The site on this HIT domain-containing protein from the Terrabacteria group posed a mixed chemical problem. Its helices and loops placed an arginine among several acidic side chains, with aromatic and small nonpolar residues close by, so a binder had to accommodate both signs of charge as well as uncharged surface. The binder was a nanobody (VHH) of 113 residues. All structures and binding outcomes reported here came from computation, not from measurement.

Target sequence: MAPVGVDRADTAQGTEGVDMSSEWLTTLESGEEPHVLHRMRTGWAVLGSTQHLPGYCLLVYAGSANHLTDLPRPERMDFLFDLSLLGEAVSQVCAARDEDFLRINYEVLGNLWPHLHGHVHARYRWEEESLRVGPVYLYGAERTKKEHAISAAHNQLHADLRAALSTLTRDAYGT

Starting nanobody sequence: QVQLVESGGGLVQPGRSLRLSCAASGYTISTAYAAWYRQAPGKQRELVASINFVDRIKYADSVKGRFTISRDNGKNTVYLQMNSLKPEDTAVYYCNVLRDEYWGQGTQVTVSS

Backbone model:
């Protein structure tokens, strides 16, 4: 069974995004999304419903913009800053879990789900070379197999990411 | 709070075996990096074996084929099986969970006639 709205919006990329995206935004706004890590200044940091490459997260803009360039420049900078903080948290947590942590890939897409959001993908030296050198979507259907779905095994990862984001945002926002 | 408690060290003759255990509390190790390090008197601490969050394992060259790292997620415990022990394996062995984050107090292993 697909997770409530989140799995199909963030993992499948090719499903009926419009109706599902409205439901997911409603779930985020109500505080009912179980995989939220932190409410950042510009949106929700969410642990991705696939953990094929562990540490996959999204930043979902909390306003009504679709396109990054629809925002005034200061607001673009705020969103991109929050995305960079999310990437910093994922870097810290994943590097602590694997000496082969390589880097973060940051992506702001919108072809399927037009609502403004960013992806943070952790990448690893142990990935097969022909796949490691390209975007994560080269993995195709392997990415969304049930064996990679978020589960209770990821509860500690969720907790570590929440703690890292709490610290980083407190430091970065001056609070 | 996170605690790591090592056990299983001792004095043994060359060629014998020991099994070290590192029981974790306050942190779930099933998707964590876990490692054993050792430090002999007058030497720097060195990596002996590690297992990462996707169960990829690395060994120091000096212990390959003799030592085996494993974990039991049901007991939340990391093990180091040490076979064919040599005097040069004498050291304090430390459990590490998350790279450089959580450390046990160490357990002494002495290999001597």
């Amino acid at each position: 069974m697909a997770p409530v709205g989140v799995d199909r919006a963030d993992t499948a990329q090719g499903t009926e995004g419009v109706d599902m995206s409205s439901e997911w935004l409603t779930t985020l706004e109500s505080g009912e999304e179980p995989h939220v890590l932190h409410r950042m200044r510009t949106g929700w940091a969410v642990l991705g419903s696939t953990q094929h490459l562990p540490g996959y997260c999204l930043l979902v803009y909390a306003g009504s913009a679709n396109h990054l360039t629809d925002l005034p420049r200061p607001e673009r900078m705020d969103f991109l800053f929050d995305l960079s903080l999310l990437g910093e948290a994922v870097s810290q947590v994943c590097a602590a879990r694997d000496e082969d942590f390589l880097r973060i890939n940051y992506e702001v897409l919108g072809n399927l789900w037009p609502h403004l959001h960013g992806h943070v993908h952790a990448r690893y030296r142990w990935e097969e070379e022909s796949l490691r050198v390209g975007p994560v979507y080269l993995y195709g259907a392997e990415r969304t197999k049930k064996e990679h779905a978020i589960s209770a095994a990821h509860n500690q990862l969720h907790a570590d990411l929440r703690a890292a984001l709490s610290t980083l945002t407190r430091d970065a926002y001056g609070t | 709070q996170v605690q790591l408690v090592e056990s299983g060290g001792g004095l043994v003759q060359p060629g014998r075996s020991l099994r070290l255990s590192c029981a974790a509390s306050g942190y779930t190790i099933s998707t964590a990096y876990a490692a054993w390090y050792r430090q002999a008197p007058g030497k720097q601490r060195e990596l002996v074996a590690s297992i990462n969050f996707v169960d990829r394992i690395k060994y120091a060259d000096s212990v390959k084929g003799r030592f085996t790292i494993s974990r039991d997620n049901g007991k939340n415990t990391v093990y180091l099986q040490m076979n064919s022990l040599k005097p040069e394996d004498t050291a304090v062995y430390y459990c590490n969970v998350l790279r450089d984050e959580y450390w046990g107090q160490g357990t002494q292993v002495t290999v001597s006639s």

Residues were numbered sequentially along each chain, without an antibody numbering scheme. In the starting model, the nanobody's CDR1 lay against target R97, A153, Q156 and D160. CDR2 reached target P54, R97 to D100, Y124 and W126, while R99 in CDR3 hydrogen-bonded to the backbone of target A95 and A96. Each candidate introduced one or two changes into the current lead, initially the starting design, and was compared with it.

The first candidate, L98I in CDR3, left predicted binding essentially unchanged. The leucine had only grazed target A96, R97 and D160, whereas isoleucine rested against A96 and R97. The closer fit of this similarly sized nonpolar residue brought no clear benefit, and the change was not kept.

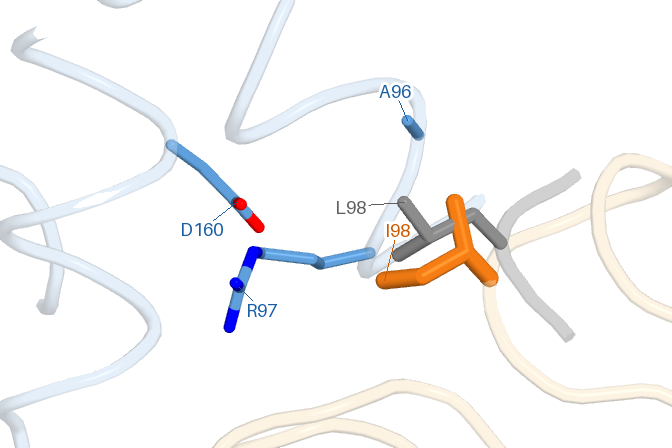
L98I beside target A96, R97 and D160, with the old side chain in gray, the new one in orange and target residues in blue. Throughout, dashed lines are the polar contacts of just the one model drawn; only those that persist from model to model count as bonds in the text.

With L98E at the same position, predicted binding was greatly reduced. No reliable model of the complex was obtained, so new contacts could not be assigned. A carboxylate might have paired with target R97, but it would also have been near target D160 and the methyl group of A96, plausibly a poor setting for negative charge.

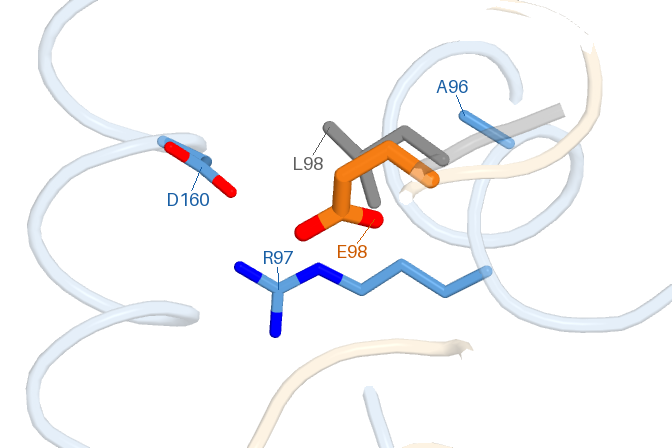
L98E with target A96, R97 and D160.

Combining Y27F and Y33M in CDR1 sharply reduced predicted binding and left the binding mode uncertain. Nanobody Y27 had hydrogen-bonded to target R97 and D160 and lain against Q156 and D160, while Y33 had rested on R97. The candidate removed both the hydroxyl of the first tyrosine and the ring of the second, and their effects could not be separated.

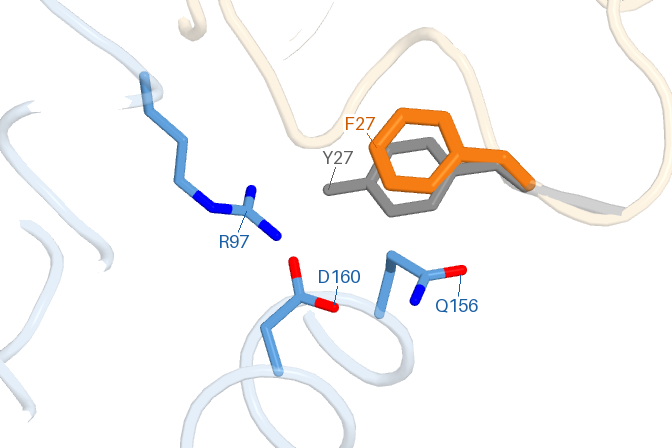
Y27F, laid onto the earlier design's pose, with target R97, Q156 and D160.

Predicted binding was about the same after T31S in CDR1. The threonine had formed backbone and side-chain hydrogen bonds to target R97 and touched A153. Serine retained only the backbone bond, which suggested that the other two contacts contributed little in this design. The current lead kept its threonine.

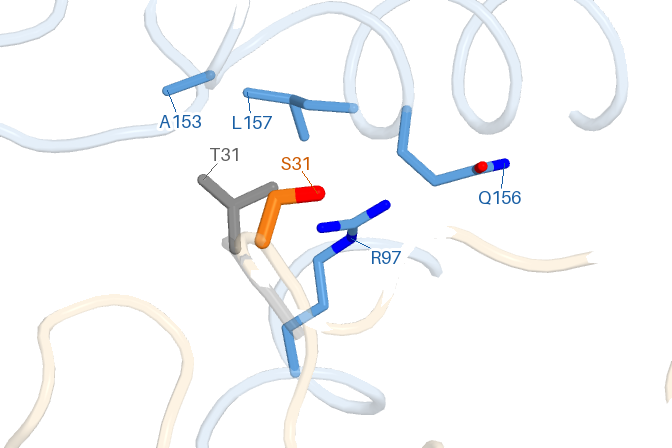
T31S with target R97, A153, Q156 and L157.

F53M, in CDR2, improved predicted binding. Phenylalanine had contacted target P54, R97, D98 and Y124; methionine kept three of these partners and exchanged D98 for C94. Its flexible, nonpolar side chain may have fitted among the proline, cysteine and tyrosine more easily than a rigid ring. This candidate became the current lead.

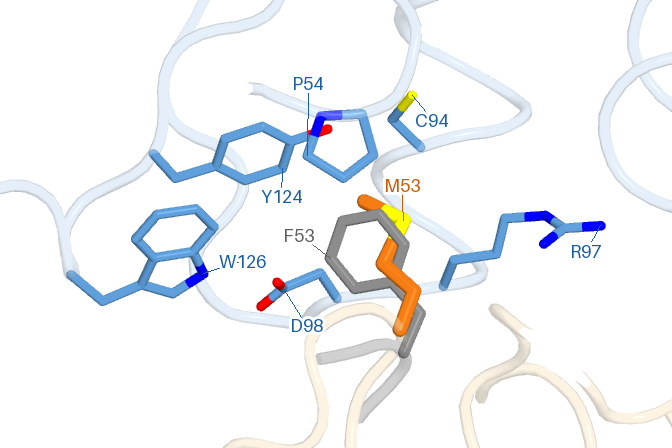
F53M with target P54, C94, R97, D98, Y124 and W126.

The pairing of Y33E with L98F produced a large reduction in predicted binding, and the complex could not be modelled with confidence. Nanobody Y33 had lain on target R97, and L98 on target A96. Glutamate would have brought negative charge near target D98 and E99, while phenylalanine added bulk beside A96. Either could have been responsible.

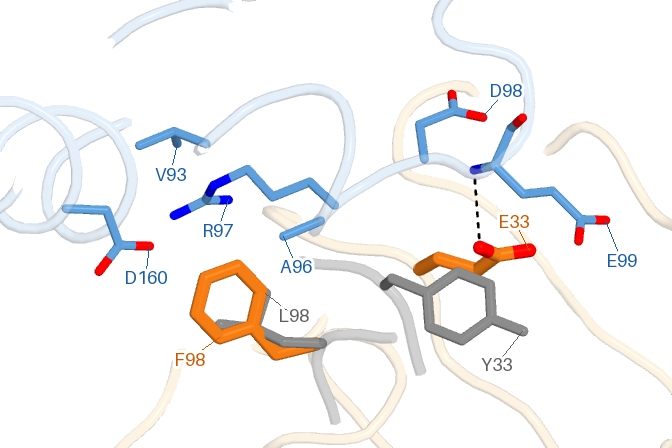
Y33E and L98F with target V93, A96, R97, D98, E99 and D160.

Y27R together with S50A also greatly reduced predicted binding. The new arginine formed a salt bridge with target D160 and still touched Q156, but it placed positive charge near target R97, to which the tyrosine had hydrogen-bonded. Nanobody position 50, in CDR2, had no consistent target contact as either serine or alanine. Repulsion from R97 was a likely cause, although an indirect effect of S50A was not excluded.

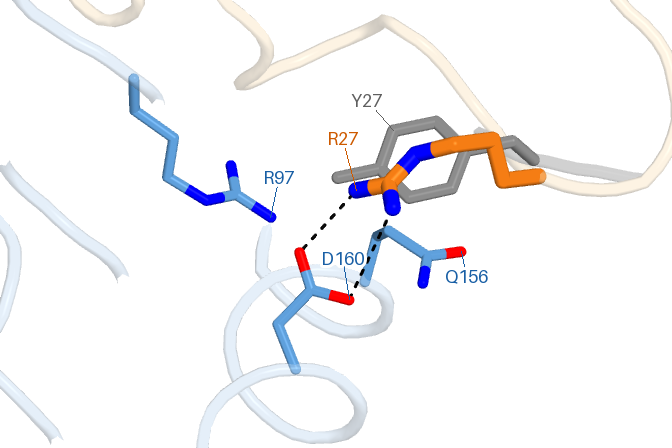
Y27R with target R97, Q156 and D160.

For K58D in CDR2, predicted binding was much reduced. The lysine had lain against target E99 and formed salt bridges with both E99 and D100. Aspartate lost these interactions and set its own negative charge near E99, so the result was consistent with attraction having turned into repulsion.

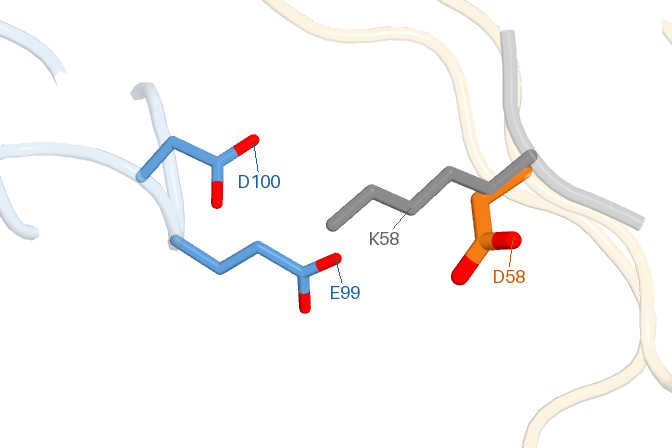
K58D with target E99 and D100.

Y33T alone strongly reduced predicted binding, leaving no dependable bound structure. The tyrosine's only listed partner in the model had been target R97. An aromatic ring offers a broad face to an arginine side chain, and the short threonine probably could not replace it. This loss could also have contributed in the candidates carrying Y33M and Y33E.

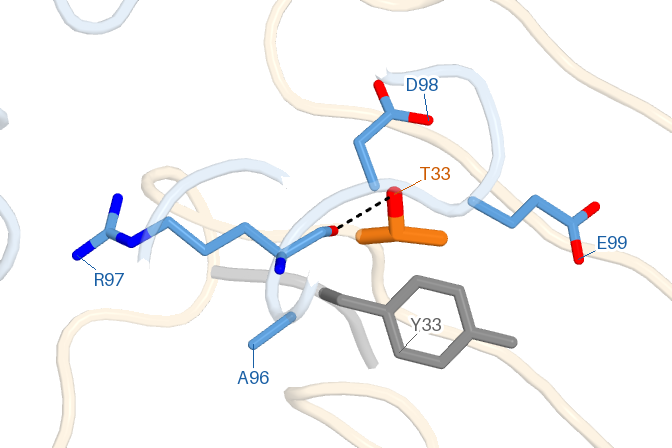
Y33T with target A96, R97, D98 and E99.

Predicted binding was likewise heavily reduced by Y27N, and the nanobody could not be placed reliably. Asparagine can donate and accept hydrogen bonds, but it was probably too short to link target R97 and D160, and it lacked a ring to lay against Q156. Taken with the phenylalanine and arginine candidates, this suggested that the position needed reach and an uncharged polar tip.

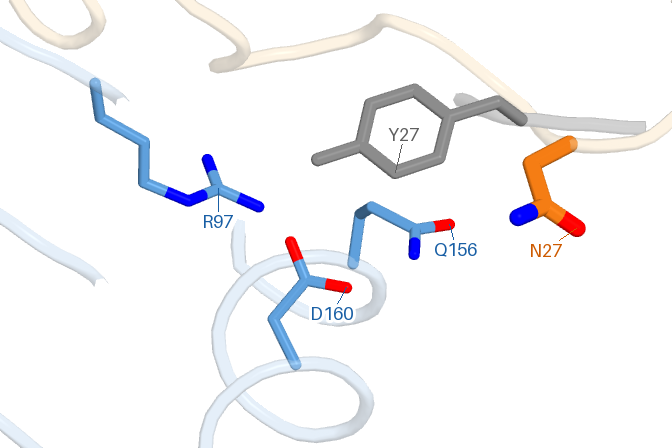
Y27N with target R97, Q156 and D160.

The CDR2 change V54R led to a steep reduction in predicted binding, with no well-defined complex. The nanobody's valine had sat against target P54 and W126. A long, charged side chain was presumably difficult to accommodate where a compact nonpolar one had met these two rings.

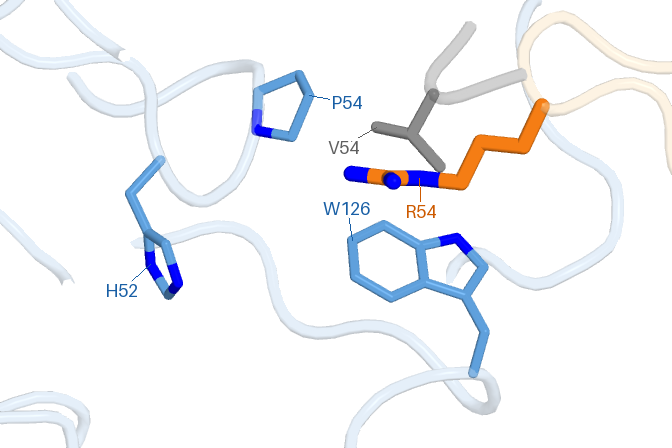
V54R with target H52, P54 and W126.

When T31P was combined with L98I, predicted binding was greatly reduced and no trustworthy model emerged. In the current lead, nanobody T31 hydrogen-bonded to target R97 and to the backbone of A153, while L98 touched target A96. Because L98I alone had been neutral in the starting design, proline was the likelier cause. It has neither a hydroxyl nor a backbone NH, and it may have distorted CDR1.

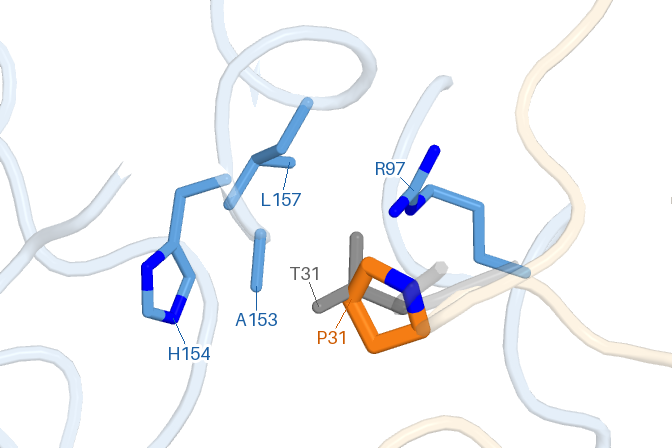
T31P with target R97, A153, H154 and L157.

M53F with E101S reduced predicted binding. The restored phenylalanine kept methionine's contacts with target P54, C94, R97 and Y124 and added D98, while nanobody position 101 in CDR3 stayed clear of the target. The direction agreed with the earlier preference for methionine, though E101S may have contributed. Since phenylalanine also reached C94 here, that contact did not explain the preference.

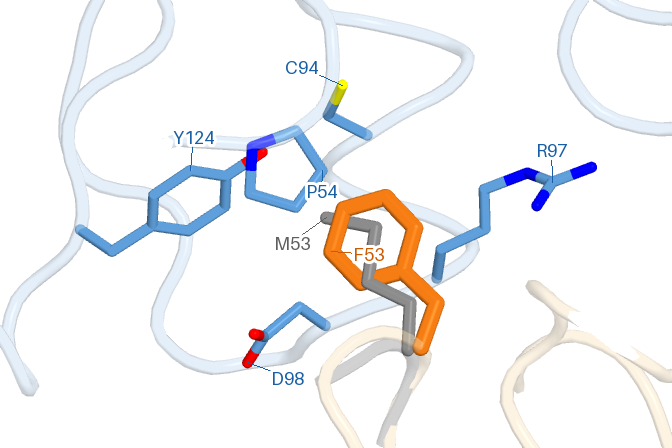
M53F with target P54, C94, R97, D98 and Y124.

Predicted binding was improved by T28Q in CDR1. Threonine had engaged target Q156 only through a backbone hydrogen bond. Glutamine preserved that bond, lay against Q156 and added hydrogen bonds to the backbone of target A152 and Q156. Its longer side chain apparently carried an amide to polar groups that threonine could not reach. The candidate became the current lead, now carrying F53M and T28Q.

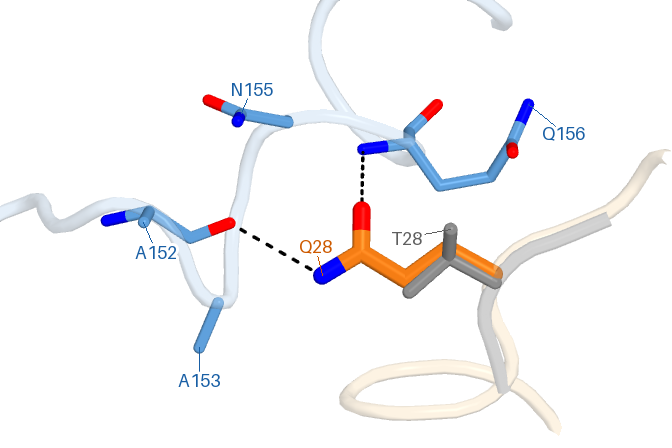
T28Q with target A152, A153, N155 and Q156.

M53Y reduced predicted binding by a wide margin and gave no credible bound arrangement. Methionine had nestled among target P54, C94, R97 and Y124. As phenylalanine had been accommodated there in earlier designs, the added hydroxyl, which lengthened the side chain and made it more polar, was the probable difficulty.

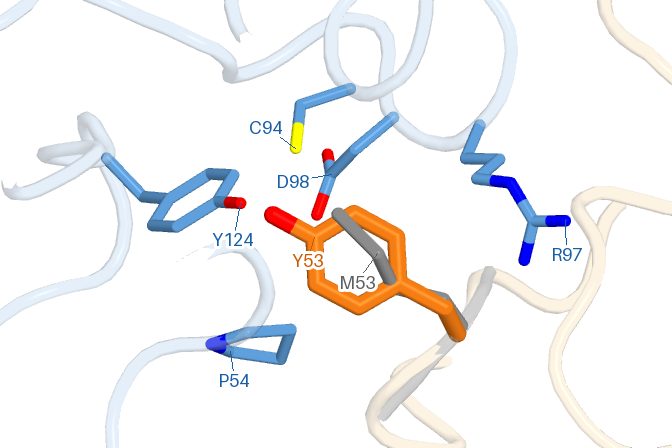
M53Y, laid onto the earlier design's pose, with target P54, C94, R97, D98 and Y124.

A large reduction in predicted binding followed S30G and T31S in CDR1. Nanobody S30 had touched target A153 and hydrogen-bonded to its backbone, whereas glycine made no lasting contact. Serine at position 31 kept both bonds to target R97 but lost the threonine's contacts with A153 and H154. Elsewhere, nanobody Q28 lost its bonds to the backbone of target A152 and Q156, and M53 lost target C94. The earlier tolerance of T31S pointed toward glycine loosening the loop, but that result came from a different lead and did not settle the question.

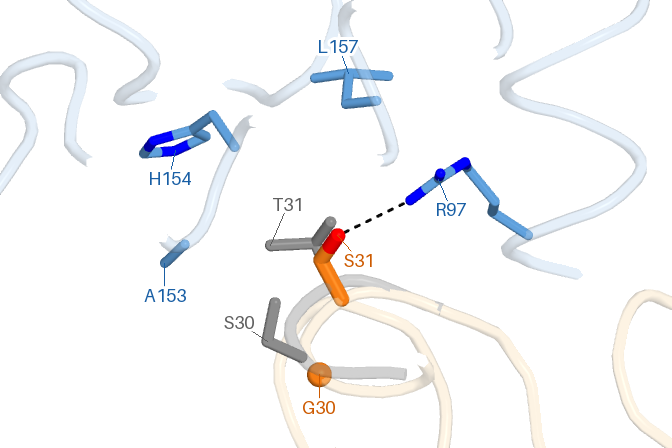
S30G and T31S with target R97, A153, H154 and L157.

With T31I alone, predicted binding was reduced. Isoleucine kept the backbone bond to target R97 and touched H154 and L157, but lost the threonine's other hydrogen bonds, to R97 and the A153 backbone. Nanobody L98 gained contact with target R97, while Q28 lost its bond to the Q156 backbone. Given that serine had once been tolerated without those side-chain bonds, the extra nonpolar bulk may have mattered as much as the missing hydroxyl.

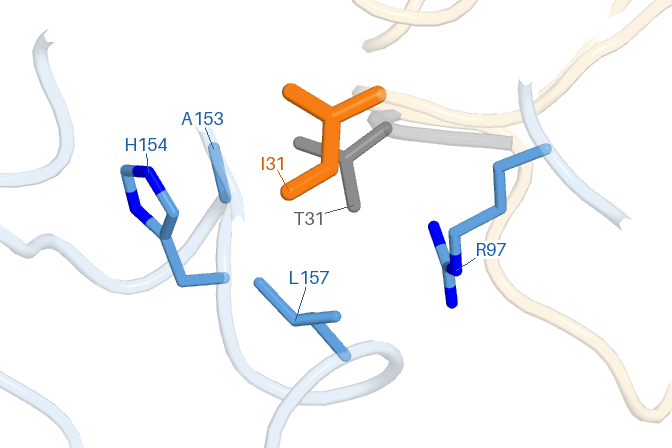
T31I with target R97, A153, H154 and L157.

Together, I57T in CDR2 and L98I in CDR3 improved predicted binding. Nanobody position 57 had no persistent target contact before or after, while I98 extended the leucine's contact with target A96 to include R97. The same contacts had brought no gain in the starting design, so they did not fully explain the result, and neither change could be credited alone. Both were kept.

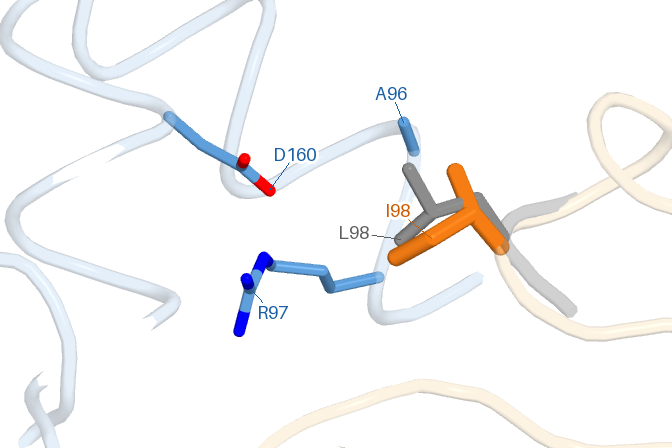
L98I with target A96, R97 and D160.

This candidate, carrying T28Q, F53M, I57T and L98I, was the best design overall. Its predicted binding was greatly improved over the starting nanobody, and its interface was modelled with confidence.

Final nanobody sequence: QVQLVESGGGLVQPGRSLRLSCAASGYQISTAYAAWYRQAPGKQRELVASINMVDRTKYADSVKGRFTISRDNGKNTVYLQMNSLKPEDTAVYYCNVIRDEYWGQGTQVTVSS

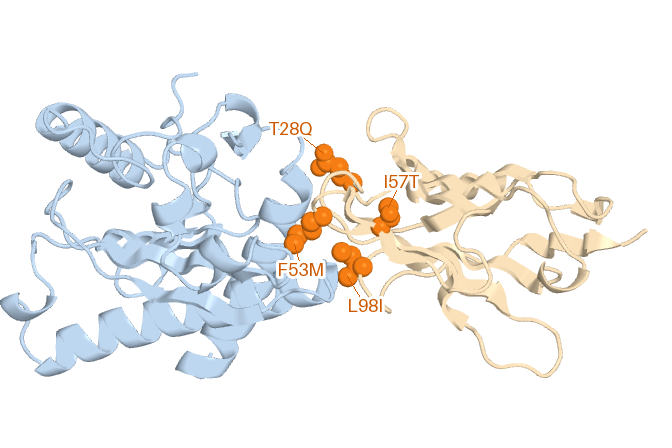
The final complex, with the target in pale blue, the nanobody in pale orange and side chains that differ from the start as orange spheres.

Overall, the predictions favored a binder that surrounded target R97 with uncharged side chains. In CDR1, this meant a tyrosine at position 27 linking target R97 and D160, an aromatic ring at 33 and a small hydroxyl-bearing residue at 31. Glutamine at 28 and serine at 30 bonded to the target backbone at A152, A153 and Q156. In CDR2, the predictions favored flexible, nonpolar methionine at 53, compact valine at 54 against target P54 and W126, and positive charge at 58 facing target E99 and D100. In CDR3, leucine or isoleucine suited position 98. Nanobody N52, R56 and R99 also contacted the target but were never varied.

The predictions disfavored short replacements for the tyrosines at nanobody positions 27 and 33, negative charge at 58 or 98, arginine at 54, tyrosine at 53 and isoleucine at 31. Arginine at 27, glycine at 30 and proline at 31 also appeared best avoided, although each was tested only alongside another change.